Researcher: The target is a ChrR-like cupin domain-containing protein from Pseudomonadota: MMTAIDRQHSGSHRIDTTLNDWQETGSPGFWMKPIFKDSQTGVSTALMKIDPGAYTPDHAHDQLEEIYVLDGDFYDAEHSYGPGHYCQRAIGAMHEAGSKGGCTMLLMYRR

The starting nanobody, numbered sequentially, is: QVQLQESGGGLVQPGGSLRLSCAASGDISDADSTGWYRQSPGKQRELVATILSSGIIYHVYSVKGRFTISRENAKNAWYLQMNSLKPEDTGVYYCHALYPFYVYSWGQGTQVTVSS

Backbone model:
Amino acid sequence: MMTAIDRQHSGSHRIDTTLNDWQETGSPGFWMKPIFKDSQTGVSTALMKIDPGAYTPDHAHDQLEEIYVLDGDFYDAEHSYGPGHYCQRAIGAMHEAGSKGGCTMLLMYRR
Amino acid sequence: QVQLQESGGGLVQPGGSLRLSCAASGDISDADSTGWYRQSPGKQRELVATILSSGIIYHVYSVKGRFTISRENAKNAWYLQMNSLKPEDTGVYYCHALYPFYVYSWGQGTQVTVSS
């Protein structure tokens, strides 16, 4: 199972996420592949896959959340997002999330 | 992975009070938030209250002023004080810890029943 790239590495680092399996998140229909985690700052990046019809109720993160849709559709209470669309959630922003047809996206958490 | 265990549920009359407790089996310092969800019969699980790692607290509107969430970091535990309980508060209450990328740790749930 692939582990995330750690900030300790210098230079350029390559990862091929197509070689790894999606990991369960504990949220039904939400899967992830870790890409990067900086253990000192908590900054992290992962791919996320949402199964068709999957939904998670209101929640908030204690970090800036950035989402870029790679394929499919993703919605919250206010918007629907497709490929090439970007969503940024301020620290503590309460939101729900789901996908009607399924999607894949890049998720990043920043402080 | 961290395991969560709820306690404090039960049967209570309208207007009564209950205090729910959640104990984590280990360190939850990496969690973005900890809190409580509930699920009523025939409905989806909904957020009740949450504390972010920064200390910011949210309560869903229907319980604001009646429920109070608190956390004891040294014990890896958090609590939900539920006052002025109403029949619509009936449900299974789950404690949770939320991590980045929508990763949750869940408790098994504790039943709260409010009826005369």

All structures and binding outcomes here are computational predictions, not experimental measurements.

The first round tries Y58Q in CDR2 and Y102F in CDR3. Y58 touches target G92 and M94, while Y102 contacts target S27, F30, M48 and H59. What happens?

Modeller: The ranking hardly moves, so the starting sequence remains the working design. Q58 keeps a hydrogen bond to the target's G92 backbone. F102 additionally reaches target T56, A97 and L107, suggesting that its largely hydrophobic pocket can do without the hydroxyl.

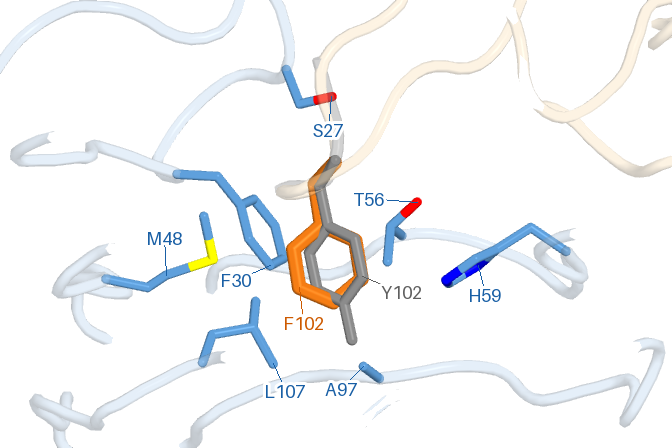
Y102F near target F30, M48 and L107, with the old side chain gray, the new orange and target residues blue. In every panel, a dashed line is a polar contact in that particular model; the text counts only contacts that most of the models share.

Researcher: What about P100Q and V103R in CDR3? P100 rests on target Y109, and V103 on target T25.

Modeller: The pair is predicted to bind better and joins the working design. Both contacts persist, and Q100 adds hydrogen bonds to target S44, Q63 and the G42 backbone. Its amide plausibly satisfies polar groups that proline cannot, though R103 may also contribute.

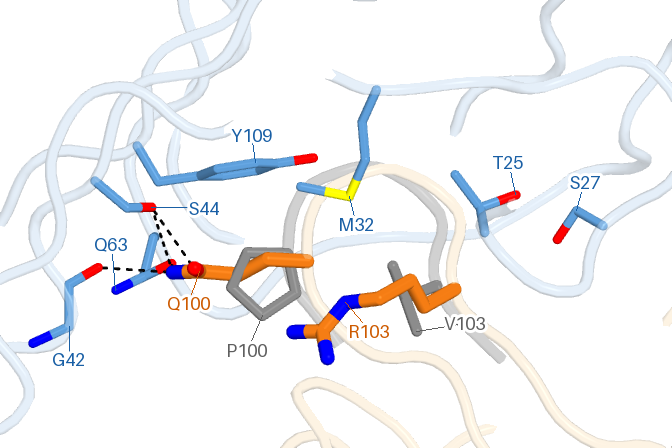
P100Q and V103R beside target T25, S44, Q63 and Y109.

Researcher: Next come L98D and Q100E. L98, also in CDR3, lies against target H59 and H61, and Q100 makes those new bonds.

Modeller: They rank about level and are not kept. D98 trades packing for a hydrogen bond to target H61, while E100 bonds only to target Q63. Gains and losses may cancel.

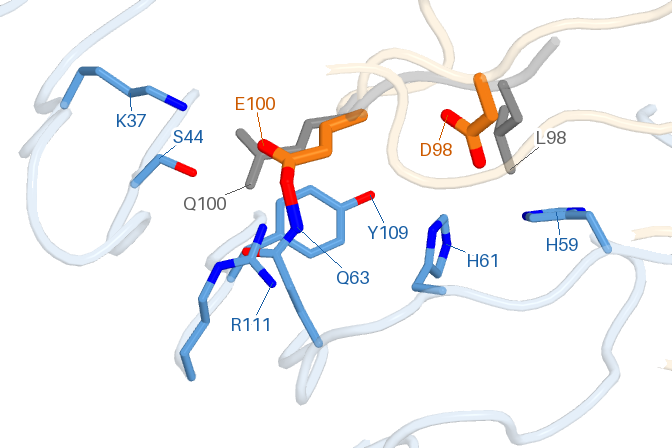
L98D and Q100E near target H59, H61 and Q63.

Researcher: And L52V with Y102F? L52 in CDR2 touches target A60 and D62, and Y102 occupies its pocket.

Modeller: The calculation shows no real preference, so the working design stands. The shorter V52 keeps both contacts. F102 reaches target I50 and F74 but leaves H59, apparently a comparable fit.

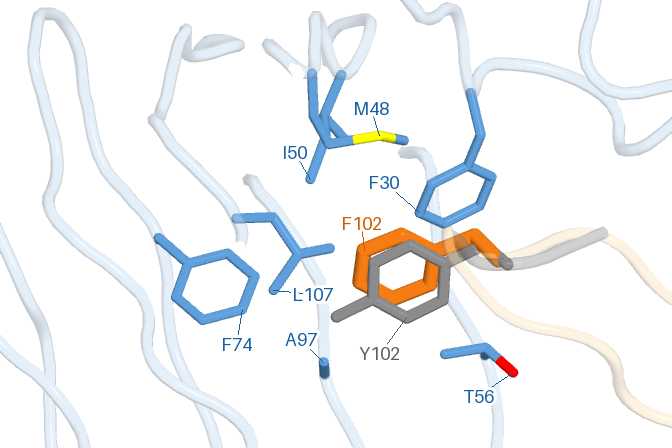
Y102F among target F30, M48, I50 and F74.

Researcher: Now S53T and F101R. S53 in CDR2 hydrogen-bonds to target D62. F101 in CDR3 covers target M32, S44, T45, A46, M48, L107 and Y109.

Modeller: This ranks worse and is dropped. The binder shifts, T53 bonds to target D62 through its backbone, and R101 turns toward target G42 and Q63. A charged side chain probably suits the phenyl ring's mostly nonpolar site poorly.

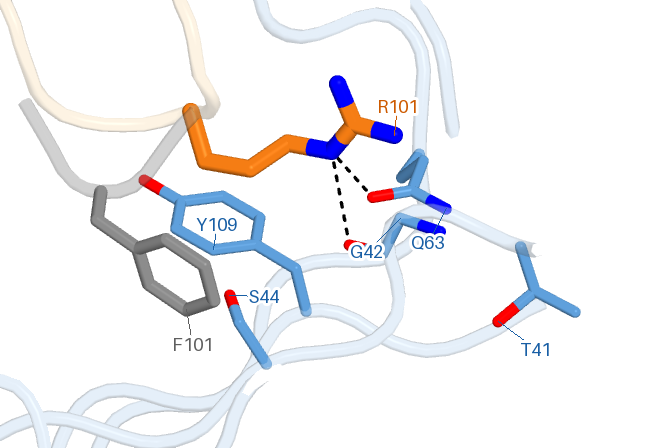
F101R near target G42, Q63 and Y109, with the old binder laid onto the new pose.

Researcher: How do S53A and L98M fare? S53 has its bond to target D62, and L98 contacts target H59 and H61.

Modeller: The calculation favors them, and both are carried forward. A53 simply rests against target D62, and M98 touches the same histidines. Flexible methionine may fit them more closely, but the contacts give no clear explanation.

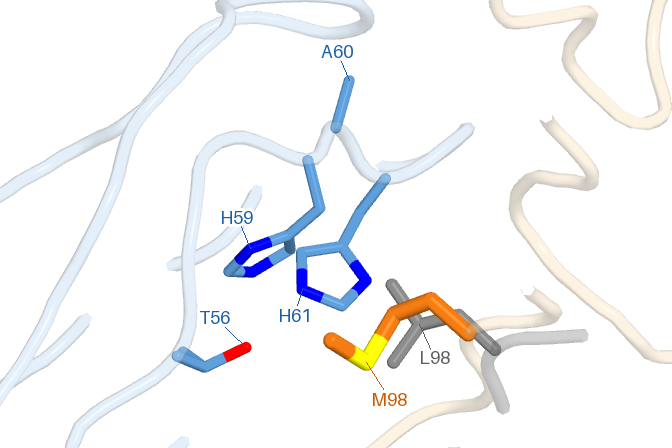
L98M beside target H59 and H61.

Researcher: Then S33R and Y58L? S33 in CDR1 hydrogen-bonds to the target's A60 backbone, while Y58 now only grazes target M94.

Modeller: They rank far worse and are discarded. No reliable binding arrangement emerges, so new contacts cannot be read. Arginine may be too bulky where serine approaches the target backbone, but that is conjecture.

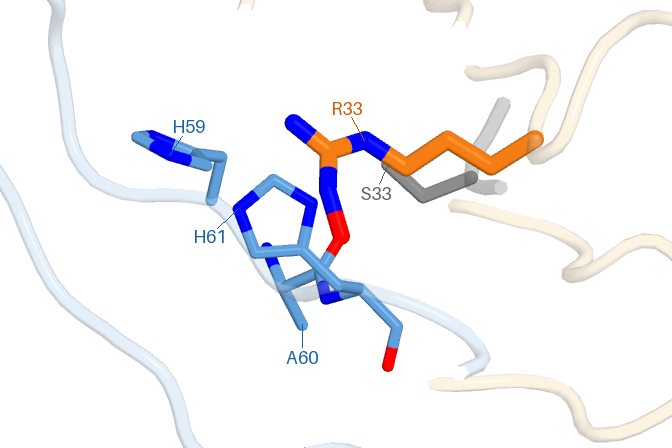
S33R near target H59, A60 and H61.

Researcher: Take F101V and Y104F. F101 fills its broad site, and Y104 in CDR3 lies against target S27 and F30.

Modeller: Predicted binding is worse, so neither stays. F104 preserves the tyrosine's contacts, whereas V101 loses target S44, T45, M48 and its packing against Y109. Valine is hydrophobic but probably too small.

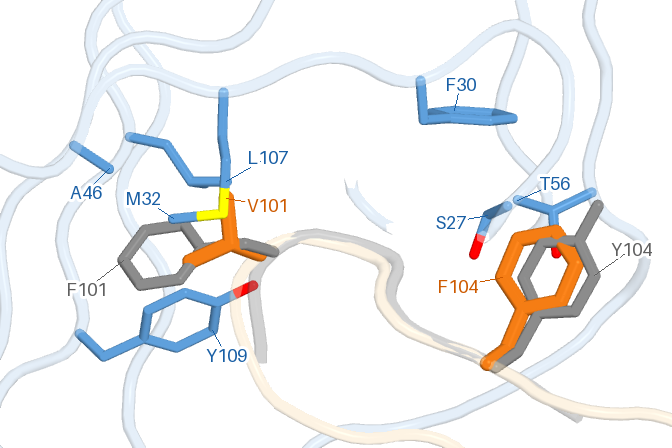
F101V and Y104F near target S27, F30, M32 and L107.

Researcher: What of Y102W and Y104L? Y102 sits among target F30, M48, M105 and L107, and Y104 bonds through its backbone to target S27.

Modeller: The calculation strongly disfavors them, leaving the working design unchanged. W102 gains hydrogen bonds to target H61 and E65, but L104 loses the S27 bond and its contact with target F30. The larger indole may strain the pocket, or position 104 may need its ring.

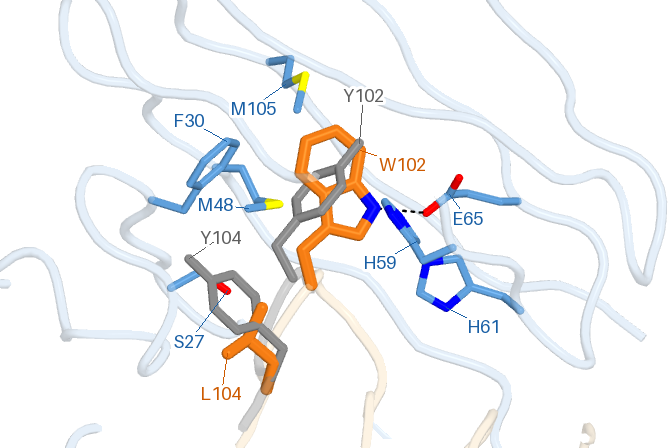
Y102W and Y104L near target S27, F30, H61 and E65.

Researcher: Suppose F101I and Y102G replace both neighboring rings, which share target M48 and L107.

Modeller: That design ranks far worse and is set aside. The binder repositions, I101 keeps only part of the phenylalanine's footprint, and G102 scarcely meets the target. With no side chain, glycine presumably leaves the pocket empty.

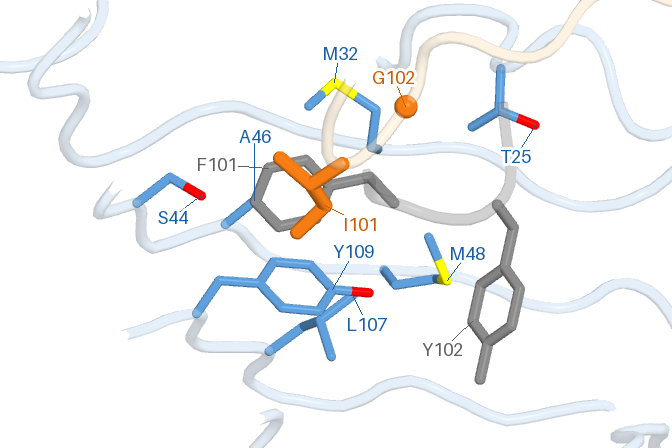
F101I and Y102G near target M32, M48, L107 and Y109.

Researcher: Q100P and R103V restore the starting residues. Q100 bonds to target G42, S44 and Q63, and R103 touches target T25. What follows?

Modeller: The reversal is predicted to bind worse, so Q100 and R103 remain. P100 retains only its packing on target Y109, and V103 just brushes the target. This agrees with the second round, again without separating the two substitutions.

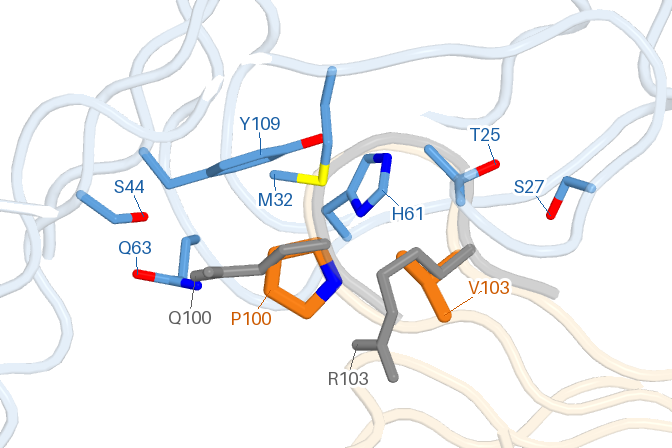
Q100P and R103V near target T25, S44, Q63 and Y109.

Researcher: How about A53T and Y102I? A53 rests on target D62, while Y102 extends to target A97, M105 and L107.

Modeller: They are heavily disfavored by the calculation and not adopted. T53 makes little contact, and I102 still meets target F30 and M48 but misses those three pocket residues. A short, branched side chain seems unable to replace the ring.

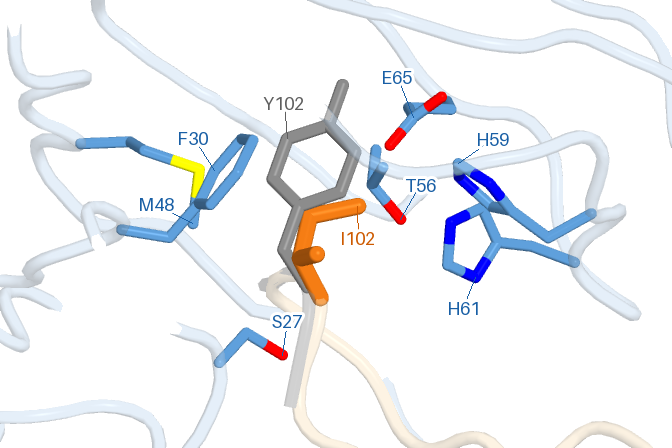
Y102I beside target F30, M48, T56 and H59.

Researcher: Consider M98L and R103I. M98 touches target H59 and H61, and R103 lies on target T25.

Modeller: The pair ranks worse, and the working design holds. The binding position changes, and although I103 forms a backbone hydrogen bond with target T25, L98 and binder D32 lose contact with target H61. Loosening around that histidine could explain the result.

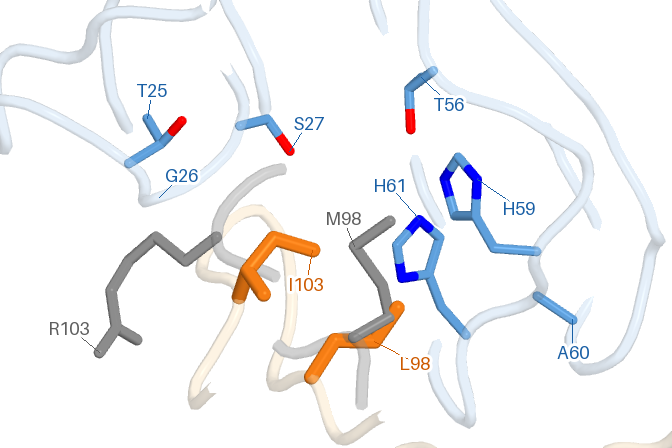
M98L and R103I near target T25, H59 and H61.

Researcher: Now D32Q with Y102F. D32 in CDR1 hydrogen-bonds to target H61, and Y102 sits in its pocket.

Modeller: This is predicted to bind better, and both enter the working design. Q32 bonds to target H61 and Q63, while F102 reaches target I50 and F74. Y102F made little difference in two earlier pairings, which hints that the longer, neutral glutamine helps, though it is never tested alone.

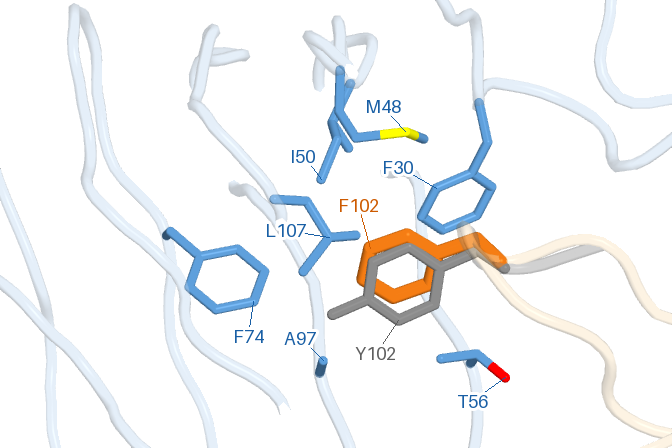
Y102F surrounded by target F30, I50, F74 and L107.

Researcher: What do Y58K and F101Q do? Y58 touches target M94, and F101 spans the site around target M32, L107 and Y109.

Modeller: They rank much worse and are left out. K58 gains a bond to the target's G92 backbone. Q101 bonds to the target's F36 backbone but packs only against target M32 and S44, likely sacrificing too much hydrophobic contact.

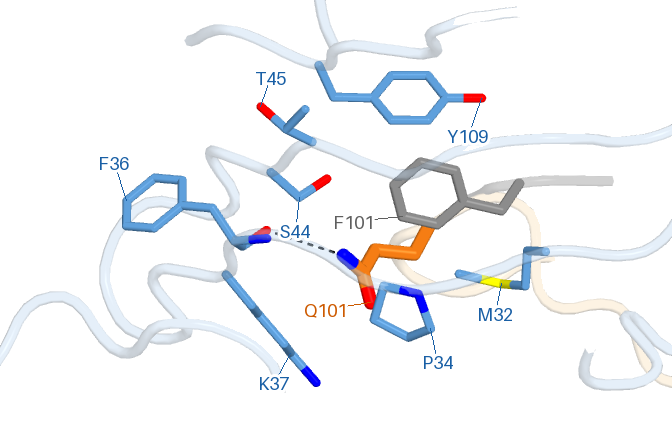
F101Q near target M32, F36 and S44.

Researcher: And F101Q alongside S33D? F101 has the same contacts, and S33 bonds to the target's A60 backbone.

Modeller: Predicted binding is again far worse, so nothing is kept. The binder moves, D33 loses that bond, and Q101 bonds to target G42, S44 and Q63. Polar contacts appear to be a poor exchange for the ring's packing.

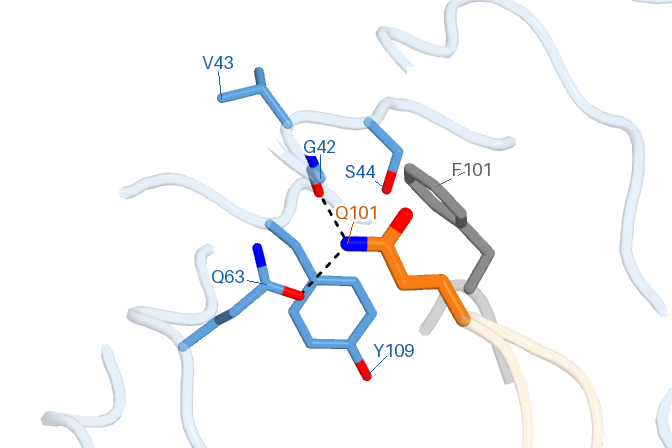
F101Q near target G42, S44 and Q63, with the old binder laid onto the new pose.

Researcher: Next are Q32E and F101Y. Q32 bonds to target H61 and Q63, and F101 lies against target S44 and T45, among others.

Modeller: The calculation disfavors them by a wide margin, and neither is retained. E32 loses its bond to target H61 and bonds to nearby backbone. Y101 keeps all the packing and adds bonds to target S44 and T45. The contacts don't explain so large a drop, though burying a hydroxyl or adding charge near target D62 might be costly.

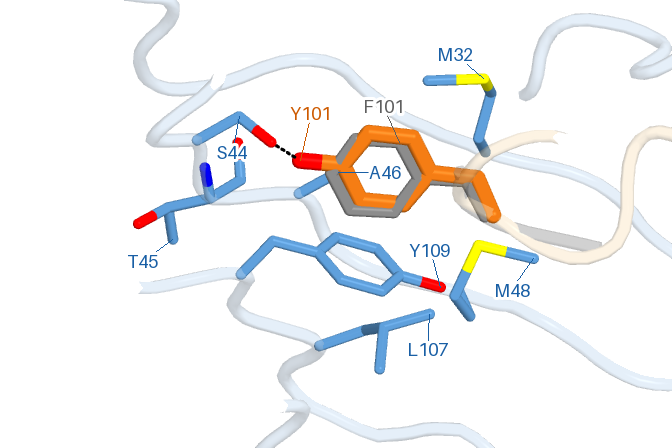
F101Y beside target M32, S44, T45 and Y109.

Researcher: Which design ranks best overall?

Modeller: The one carrying D32Q, S53A, L98M, P100Q, Y102F and V103R. It ranks far better than the start, with a confidently predicted interface: QVQLQESGGGLVQPGGSLRLSCAASGDISDAQSTGWYRQSPGKQRELVATILASGIIYHVYSVKGRFTISRENAKNAWYLQMNSLKPEDTGVYYCHAMYQFFRYSWGQGTQVTVSS

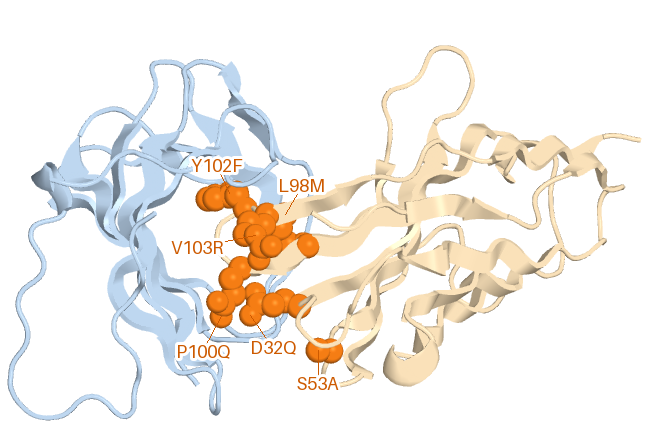
The final complex, with the target pale blue, the binder pale orange and side chains that differ from the start as orange spheres.

Researcher: So what does this target want from a binder?

Modeller: The predictions favor two adjacent aromatic rings in CDR3. Position 101 suits phenylalanine, against target M32, A46, L107 and Y109. Position 102 takes phenylalanine or tyrosine, in the pocket lined by target F30, M48 and L107.

Around them, the favored design has neutral amides at 32 and 100, bonding to target H61, Q63 and S44. It also has M98 against the target's histidines, R103 on target T25, an aromatic 104 against target F30, and small residues at 33 and 53.

Substitutions came in pairs, so individual effects remain inferences. Still, the predictions argue against shrinking either central ring, putting a polar group at 101 or tryptophan at 102, or placing a charge at 33. Extra hydrogen bonds do not appear to make up for lost hydrophobic fit.